The target was the reverse transcriptase RNase H-like domain-containing protein from Austropuccinia psidii MF-1, and the binder was a 77-residue minibinder.

Target sequence: MPDWNIPFKLYIDACGDGLEAALHQVQIIHDKPTEEPVCYILRHIKPTEARYVASQMKCSCFVWALEKLHYYVYGSVFEVITGCNAVKALLNMKTPNRNICRDAR

Starting design, the first reference: PPPTWVLRFTQVGADAGLEIRRADGAPGPPPPDVLRLAAATLRYLIREDRKYPGDAAIRERTRKLEALLREVERQLQ

This is the structural model for those sequences.
Amino acid sequence: MPDWNIPFKLYIDACGDGLEAALHQVQIIHDKPTEEPVCYILRHIKPTEARYVASQMKCSCFVWALEKLHYYVYGSVFEVITGCNAVKALLNMKTPNRNICRDAR
Amino acid sequence: PPPTWVLRFTQVGADAGLEIRRADGAPGPPPPDVLRLAAATLRYLIREDRKYPGDAAIRERTRKLEALLREVERQLQ
């Protein structure tokens, strides 16, 4: 479709007890770019994973998130946004009609 | 707190690209953790592309993704 250059935005944050990821899509609504939530993913850190350096843990959980989100991100333009509190700010923006894709432990 | 980084991946048709920037626009090389995320994403995209060996456009972008991965891995050394 003509909008294949409209990116998905994947916000990621890793902490000592897991990985949080929020997927958003920018859509043009009333001639304005509007960012809509698509889903949220949470994965807890297993005890065996806690032995790794935090960066290795983040990458392992992140690849899992990419696999869950394959149909949104593969064959597209997408952005990964990482760092300080990005996911927490997005979680405060939840709406009743938002789809949530979780893997709760 | 560490600064926010944005990694923009393009892999549409025969095209592939990677842009890494700080969200605040400040210059400087990305830190190793950001480079590791870029490498992990590129490896995933290459793995998925290789499932379609008969598609010429996908083969072309796979070569581009592999070149990007080699450059990211070089910066990690």
């Amino acid at each position: 479709m003509p909008d294949w250059n409209i990116p998905f935005k994947l916000y990621i944050d890793a902490c000592g007890d897991g990985l949080e990821a929020a997927l958003h899509q920018v859509q043009i609504i009333h001639d304005k770019p509007t960012e809509e939530p698509v889903c949220y993913i949470l994965r807890h850190i297993k005890p065996t994973e806690a032995r790794y350096v935090a960066s290795q843990m983040k990458c392992s959980c992140f690849v899992w998130a990419l696999e869950k989100l394959h149909y949104y991100v593969y064959g597209s333009v997408f952005e990964v946004i990482t760092g300080c509190n990005a996911v927490k700010a997005l979680l405060n923006m939840k709406t009743p009609n938002r789809n949530i894709c979780r893997d709760a432990r | 707190p560490p600064p926010t980084w944005v990694l923009r991946f393009t892999q549409v048709g025969a095209d592939a690209g990677l842009e890494i920037r700080r969200a605040d626009g400040a210059p400087g090389p990305p830190p190793p953790d950001v480079l590791r995320l870029a490498a992990a994403t590129l490896r995933y995209l290459i793995r998925e592309d290789r499932k379609y060996p008969g598609d010429a456009a996908i083969r072309e972008r796979t070569r581009k993704l592999e070149a990007l991965l080699r450059e990211v891995e070089r910066q990690l050394q």

Nothing here was measured in a laboratory: every structure, contact and binding outcome is a computational prediction.

The first variant carried two mutations on helix 2 of the binder, I58Y and R61Y. It scored level with the reference, which was kept. Ile58 had only grazed the target's Tyr74, whereas the Arg61 side chain had hydrogen-bonded to it; neither new tyrosine held a steady target contact. Binder Gln11 also lost side-chain hydrogen bonds to the backbone of Val73 and Gly75, and Arg8 lost its packing on Val77. In return, Thr41 packed against Phe62 and the backbone of Asp49 hydrogen-bonded to Tyr74. These gains may have offset the losses, so the Arg61 contact did not look essential.

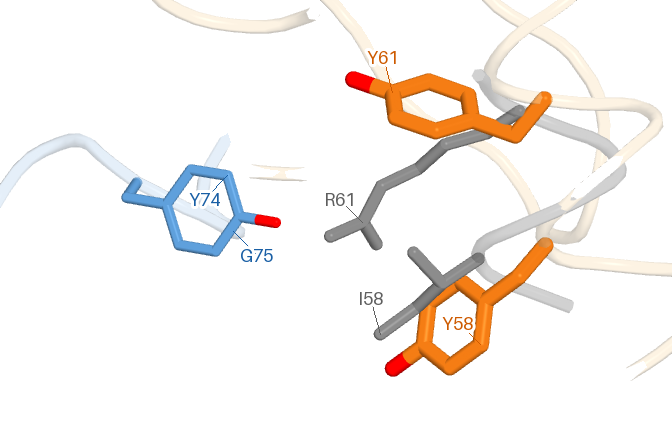
Close-up of I58Y and R61Y, with the old side chains in gray, the new ones in orange and the target's Tyr74 and Gly75 in blue. Only one of the repeated predictions is pictured each time, with dashes for its possible hydrogen bonds; the text follows the consensus of the predictions, so the two can differ.

The next variant had a single mutation, L7P, on strand 1 of the binder. It scored above the reference and replaced it. Leu7 had paired with the target's Val80 through a backbone-backbone hydrogen bond and had packed on the same residue; Pro7 did both as well. Elsewhere, Trp5 lost its backbone pairing with Thr82, Gln11 lost a side-chain hydrogen bond to the Val73 backbone, and Leu37 no longer packed on Ile12. Thr41 gained packing on Phe62. On balance the contact changes did not explain the improvement.

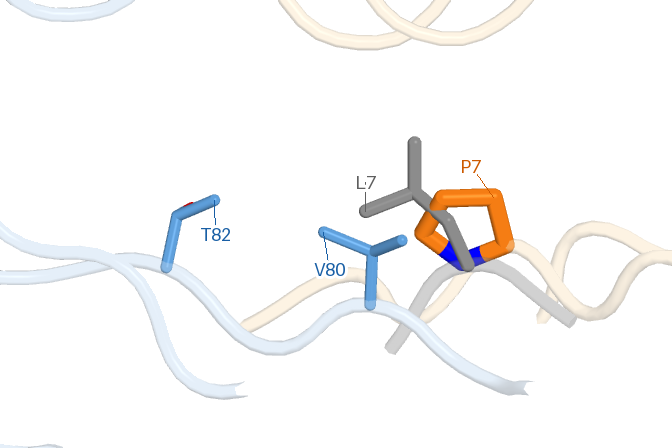
Close-up of L7P, with the target's Val80 and Thr82 drawn.

D49L and R61F were then made together, on helices 1 and 2. The variant scored far below the reference, so both were dropped. In the reference, the side chains of Asp49 and Arg61 each hydrogen-bonded to the target's Tyr74. The variant gave no reliable placement on the target, so its new contacts could not be read. Leucine and phenylalanine are nonpolar and could not have replaced those hydrogen bonds, which may have contributed. The pair left the two effects unseparated, although losing the Arg61 contact had cost little in the starting design.

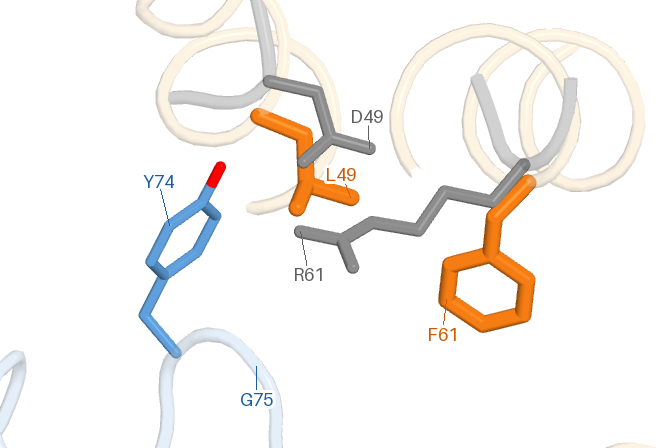
Close-up of D49L and R61F, the variant laid onto the earlier design's pose, with the target's Tyr74 and Gly75 drawn.

Another double variant combined Q11S, at the end of strand 1, with R61Q on helix 2. It scored far below the reference, which stayed in place. Gln11 had packed on Tyr74, hydrogen-bonded through its side chain to the Gly75 backbone, and paired backbone to backbone with Ser76. Ser11 kept that pairing, and its side chain reached the backbone of both Gly75 and Ser76, but the packing on Tyr74 was gone. Gln61 made no steady contact in place of Arg61's hydrogen bond to Tyr74. These modest losses did not account for so large a drop.

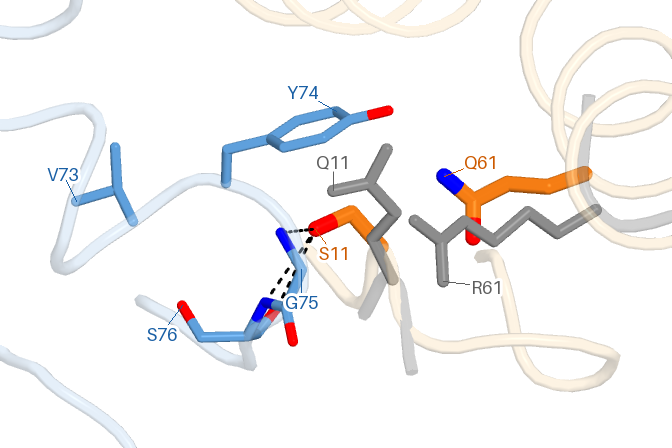
Close-up of Q11S and R61Q, with the target's Val73, Tyr74, Gly75 and Ser76 drawn.

The variant with Y52H changed one loop residue of the binder. It scored about the same as the reference and was not carried forward. Tyr52 had packed on the target's Tyr74, while His52 made only marginal contact with it. Histidine is also aromatic but smaller, which may explain the reduced contact. The even score suggested that packing from this position added little to predicted binding.

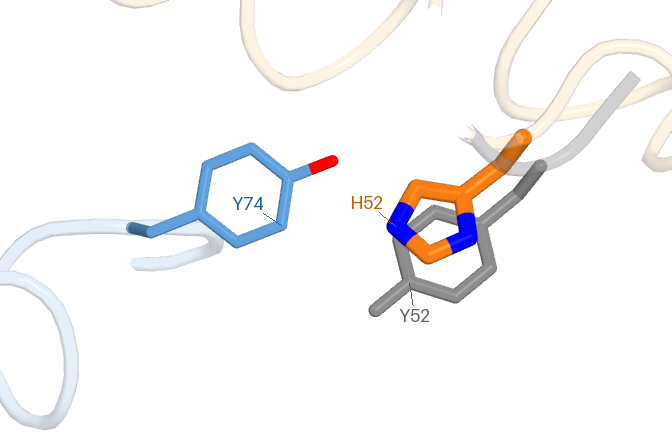
Close-up of Y52H, with the target's Tyr74 drawn.

T41L and Y44G were introduced together on helix 1. The variant scored far below the reference, and neither mutation was kept. Leu41 still packed on the target's Phe62 but exchanged Phe78 for Val80. At position 44 the change was greater: the Tyr44 side chain had hydrogen-bonded to the Leu66 backbone and to His70 and had packed on both residues, whereas Gly44 only brushed Leu66. The salt bridge from binder Arg47 to Glu67 also disappeared. Glycine has no side chain with which to make such contacts, a likely contributor, but the pair did not isolate it.

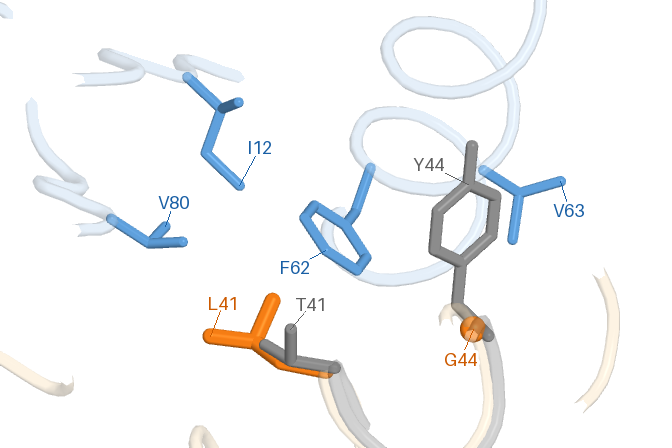
Close-up of T41L and Y44G, the old binder laid onto the new pose, with the target's Ile12, Phe62, Val63 and Val80 drawn.

Y44P tested the same helix position alone. This variant also scored far below the reference, which remained unchanged. The mutation replaced the tyrosine that packed on Leu66 and His70 and hydrogen-bonded to His70 and to the Leu66 backbone. No dependable binding pose was predicted for the variant. Proline offers neither an aromatic ring nor a polar side chain, so the loss of those contacts probably mattered. Because proline can also disturb a helix, the result did not show how much of the drop came from the side chain itself.

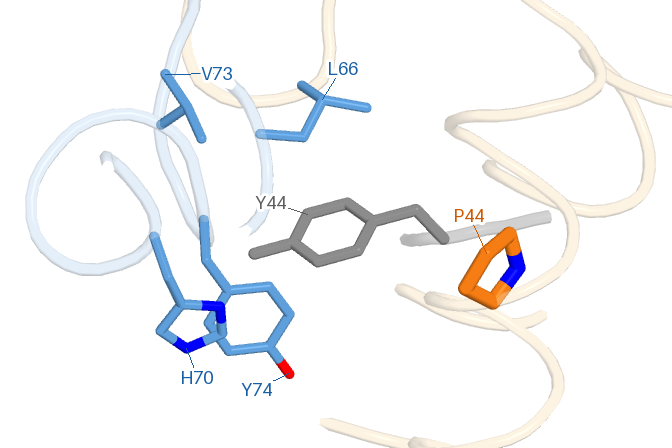
Close-up of Y44P, the variant laid onto the earlier design's pose, with the target's Leu66, His70, Val73 and Tyr74 drawn.

F9M on strand 1 was combined with T41I on helix 1. The variant matched the reference, which was retained. Met9 preserved the backbone pairing with the target's Phe78 and the packing on that residue, but lost Phe9's packing on Val80. Ile41 likewise kept Phe78 and lost Thr41's contact with Phe62. Both new side chains were nonpolar, which probably suited the contact with Phe78 that they shared.

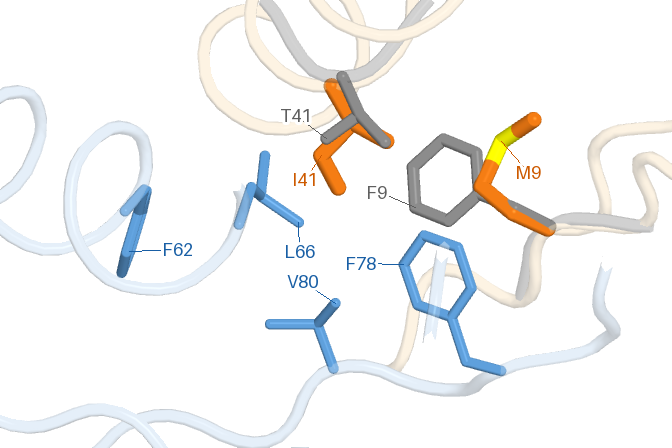
Close-up of F9M and T41I, with the target's Phe62, Leu66, Phe78 and Val80 drawn.

L37F and E48D formed another pair on helix 1. This variant scored below the reference, by a plain margin, and was set aside. Phe37 packed on the target's Phe62 just as Leu37 had. Asp48 retained the packing of Glu48 on His70 and Tyr74 and even added a hydrogen bond to His70. The listed contacts therefore gave no reason for the lower score, and the pair could not show which mutation was responsible.

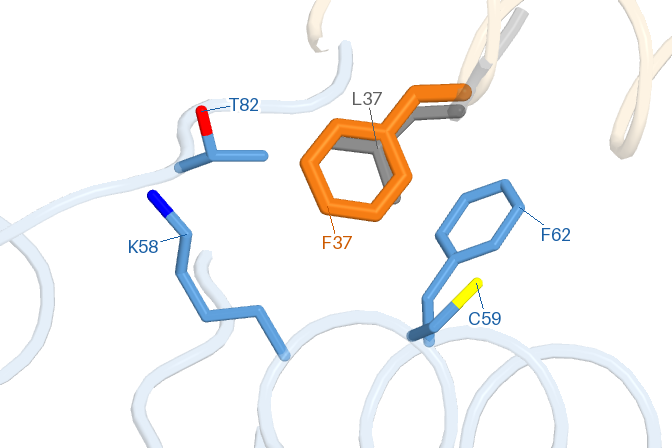
Close-up of L37F, with the target's Lys58, Cys59, Phe62 and Thr82 drawn.

D15E on strand 2 and A57D on helix 2 came next, as a pair. The variant was indistinguishable from the reference in score, and the reference stood. Neither position had a steady contact with the target before or after the mutations. D15E preserved a negative charge and A57D added one, but both lay away from the interface, which probably explains why the prediction hardly responded.

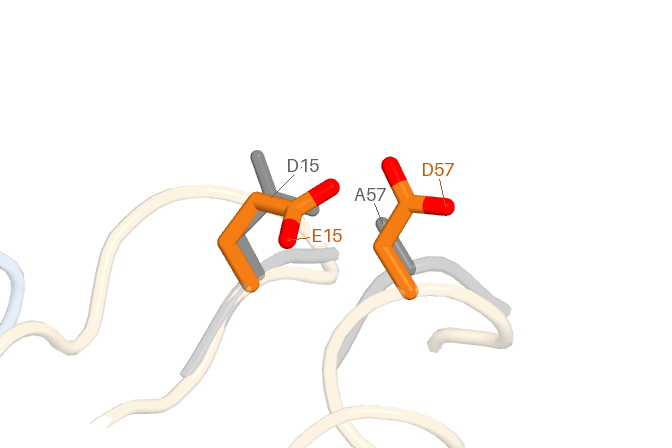
Close-up of D15E and A57D, with no target residue close enough to be drawn.

L37F was then paired with T41I, again on helix 1. The variant scored about level with the reference, and neither mutation was adopted. Phe37 again packed on the target's Phe62. Ile41 held on to Phe78 but exchanged Phe62 for Leu66, and the Gln11 side chain gained a hydrogen bond to the Val73 backbone. The nonpolar surface here appeared to accept either leucine or phenylalanine at position 37 in this setting, so the earlier loss with E48D could not simply be assigned to L37F.

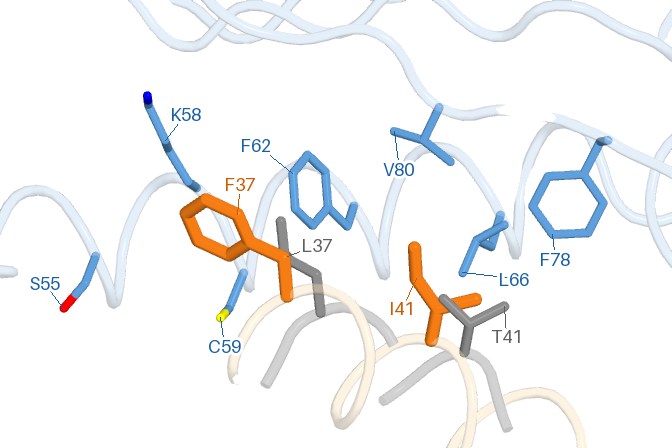
Close-up of L37F and T41I, with the target's Ser55, Lys58, Cys59, Phe62, Leu66, Phe78 and Val80 drawn.

The following variant changed two strand 1 residues, R8F and T10M. It scored far below the reference and was rejected. Arg8 had formed a salt bridge with the target's Glu79 and packed on the target's Pro7, Val77 and Glu79. Phe8 instead paired with and packed on Val80, contacts that binder Pro7 gave up. Met10 paired with the Phe78 backbone, whereas Thr10 had packed on Val77. Binder Val6 lost Glu79, while Gln11 gained Val77 and Leu37 gained Cys59. The whole pose shifted. Removing the positive charge opposite Glu79 was a likely factor, though T10M may have contributed.

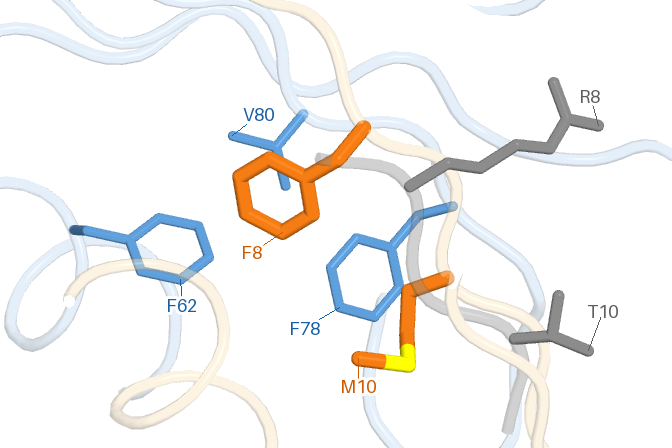
Close-up of R8F and T10M, the old binder laid onto the new pose, with the target's Phe62, Phe78 and Val80 drawn.

Q11P and D49R were made together on strand 1 and helix 1. The variant scored far below the reference, so neither was retained. Gln11 had packed on Tyr74, hydrogen-bonded to the Gly75 backbone through its side chain, and paired with the Ser76 backbone; Asp49 had hydrogen-bonded to Tyr74. The variant lacked a trustworthy pose. Proline could not supply the lost side-chain hydrogen bond, and arginine reversed the charge of aspartate. Either change might have been damaging, and the pair did not separate them.

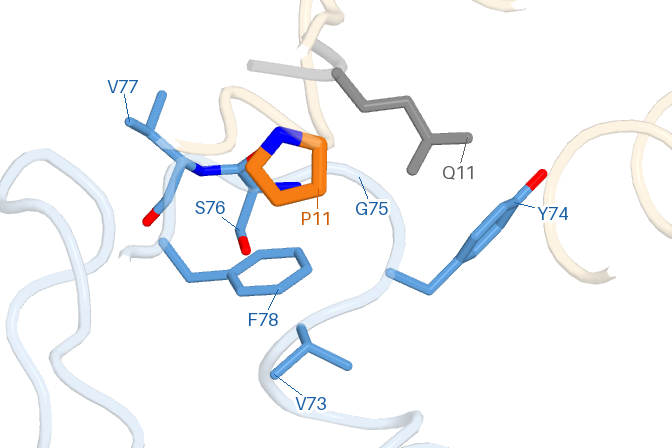
Close-up of Q11P, the variant laid onto the earlier design's pose, with the target's Val73, Tyr74, Gly75, Ser76, Val77 and Phe78 drawn.

F9W and T10Y placed two larger aromatic residues side by side on strand 1. The variant scored far below the reference, which was left unaltered. Trp9 reproduced the contacts of Phe9 with the target's Phe78 and Val80, and Tyr10 still packed on Val77. The losses fell on neighboring binder residues: Val6 lost its packing on Ile81, Arg8 its salt bridge with Glu79, and Gln11 its packing on Tyr74. The added bulk may have disturbed these neighbors, but the variant did not reveal which mutation did so.

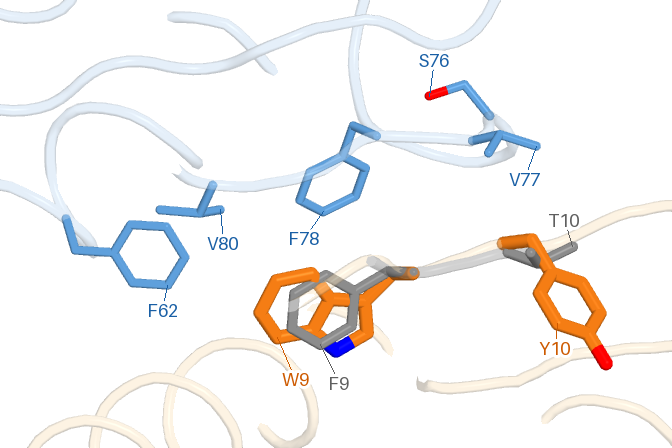
Close-up of F9W and T10Y, with the target's Phe62, Ser76, Val77, Phe78 and Val80 drawn.

Q11N on strand 1 was combined with A40L on helix 1. The variant scored above the reference and became the new one. Asn11 lost Gln11's packing on Tyr74, but its side chain hydrogen-bonded to the backbone of Val73, Gly75 and Ser76. It also paired backbone to backbone with Gly75 and Ser76 and packed on Gly75. Ala40 had made no steady target contact, whereas Leu40 packed on Cys59 and Phe62. The larger nonpolar side chain and the richer hydrogen bonding were both plausible contributors, and their shares remained unknown.

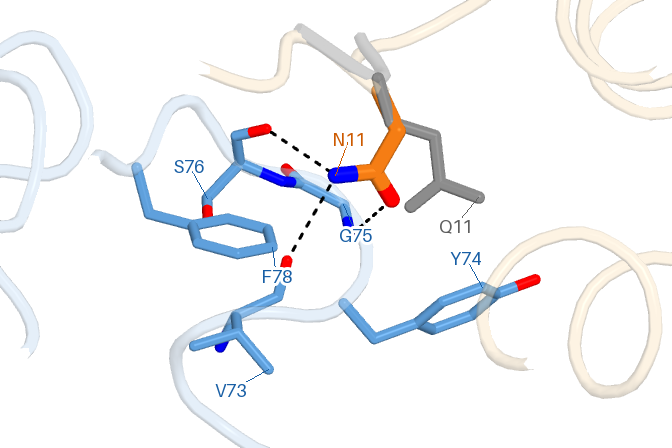
Close-up of Q11N, with the target's Val73, Tyr74, Gly75, Ser76 and Phe78 drawn.

V12H, at the end of strand 1, was tested with R21K on strand 2. The variant scored level with the new reference and did not replace it. His12 packed on the target's Gly75 rather than on Ser76, as Val12 had. Lys21 kept the positive charge but lost Arg21's salt bridge with Glu79, and Asp49 no longer packed on Tyr74. Arg8 still formed a salt bridge with Glu79, which may have limited the cost of losing the second one.

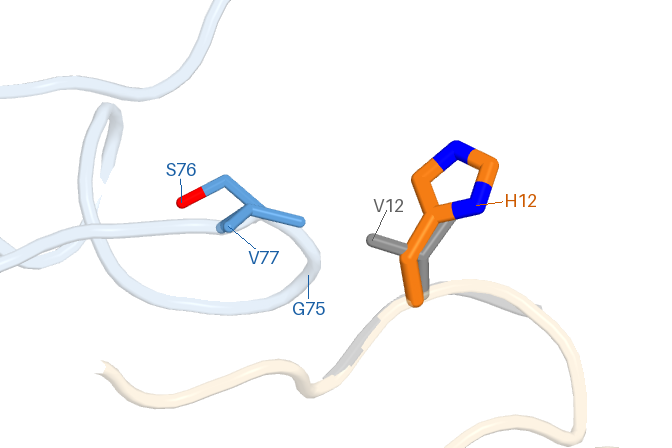
Close-up of V12H, with the target's Gly75, Ser76 and Val77 drawn.

N11D changed only the residue at position 11. The variant scored far below the reference, and Asn11 was retained. Asn11 had hydrogen-bonded through its side chain to the backbone of Val73, Gly75 and Ser76, with two further backbone pairings and packing on Gly75. With Asp11, the binder no longer had a confidently predicted position. The two side chains are nearly the same size, but aspartate is negatively charged, so the charge was the likely problem.

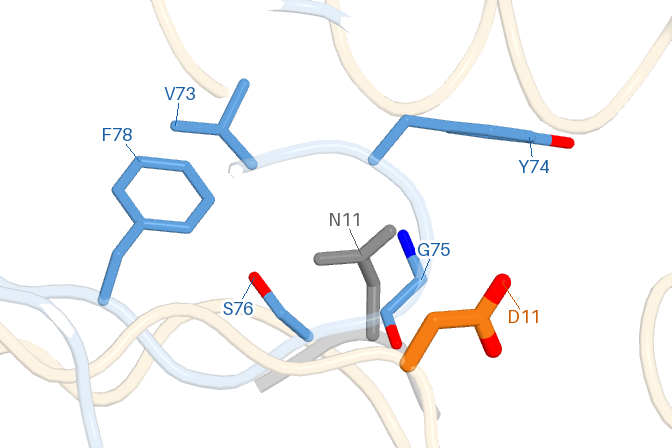
Close-up of N11D, the variant laid onto the earlier design's pose, with the target's Val73, Tyr74, Gly75, Ser76 and Phe78 drawn.

V12T was tested alone on strand 1. It scored about the same as the reference, which did not change. Both Val12 and Thr12 packed on the target's Ser76. The two side chains are similar in size, and the added polarity of threonine appeared to matter little at this contact.

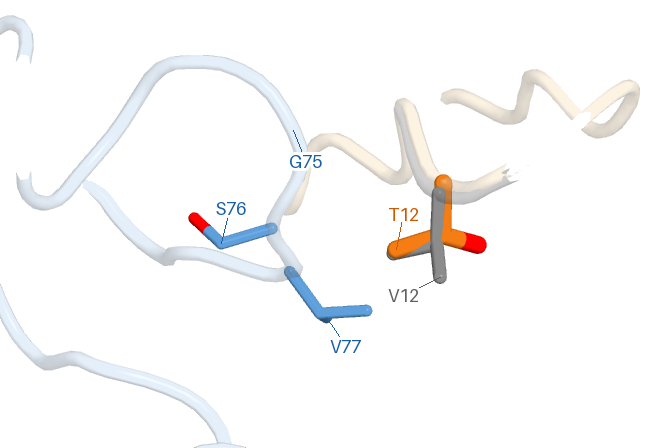
Close-up of V12T, with the target's Gly75, Ser76 and Val77 drawn.

F9L, also a single mutation on strand 1, replaced an aromatic residue with a smaller nonpolar one. The variant scored even with the reference, and Phe9 was kept. Leu9 retained the backbone pairing with the target's Phe78 and the packing on it, but lost the packing on Val80. Aromaticity therefore did not seem necessary here, provided that a nonpolar side chain still covered Phe78.

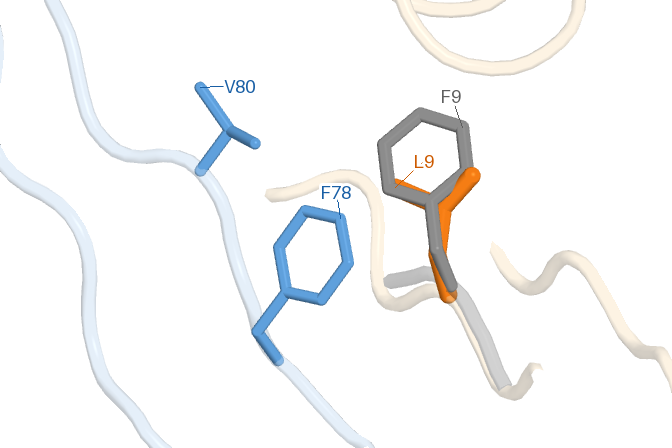
Close-up of F9L, with the target's Phe78 and Val80 drawn.

The best design overall was the variant carrying L7P, Q11N and A40L. It scored far above the starting design, and its predicted interface was confident.

Final design: PPPTWVPRFTNVGADAGLEIRRADGAPGPPPPDVLRLAALTLRYLIREDRKYPGDAAIRERTRKLEALLREVERQLQ

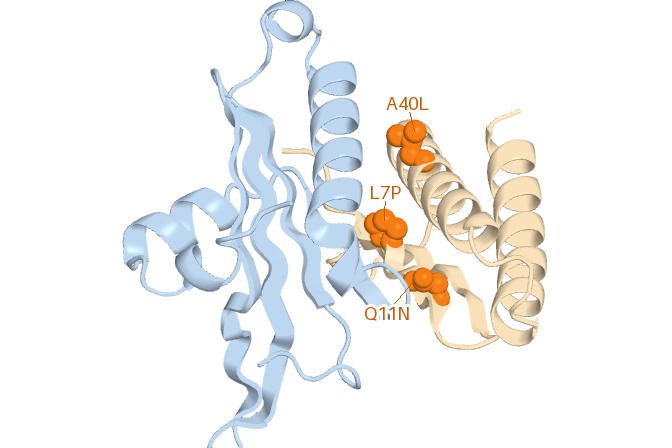
The whole final complex, with the target in pale blue, the binder in pale orange and the side chains that differ from the start shown as orange spheres.

Taken together, the predictions favored a binder that paired its first strand with the target strand from Val77 to Thr82 and laid its first helix against the target helix running from Cys59 to Val73. Position 11 was the most demanding point on the strand. It favored a neutral amide side chain able to hydrogen-bond to the backbone around Val73, Gly75 and Ser76. Aspartate failed there on its own, and serine and proline appeared only in losing pairs. Position 7 favored proline over leucine, for reasons the contacts did not show. Position 9 needed a nonpolar side chain over Phe78: phenylalanine and leucine were equivalent, and methionine was tolerated alongside T41I. Arginine at position 8 suited the negative charge of Glu79, although its replacement was tested only together with T10M.

On the helix, Tyr44 was best kept for its contacts with Leu66 and His70. Asp49, which hydrogen-bonded to Tyr74, also merited keeping, since both variants that replaced it fell sharply, though each carried a second mutation. Nonpolar residues suited positions 37 and 40, close to Phe62, with the benefit of Leu40 still tied to Q11N. Position 41 accepted threonine or, in two pairs, isoleucine.

Positions 12 and 52 were more permissive, and positions 15 and 57 lay outside the interface. Position 61 remained uncertain, because its replacements were tolerated in one pair and lost in two others. The predictions advised against a negative charge at position 11, proline at position 44, and paired bulky aromatics at positions 9 and 10.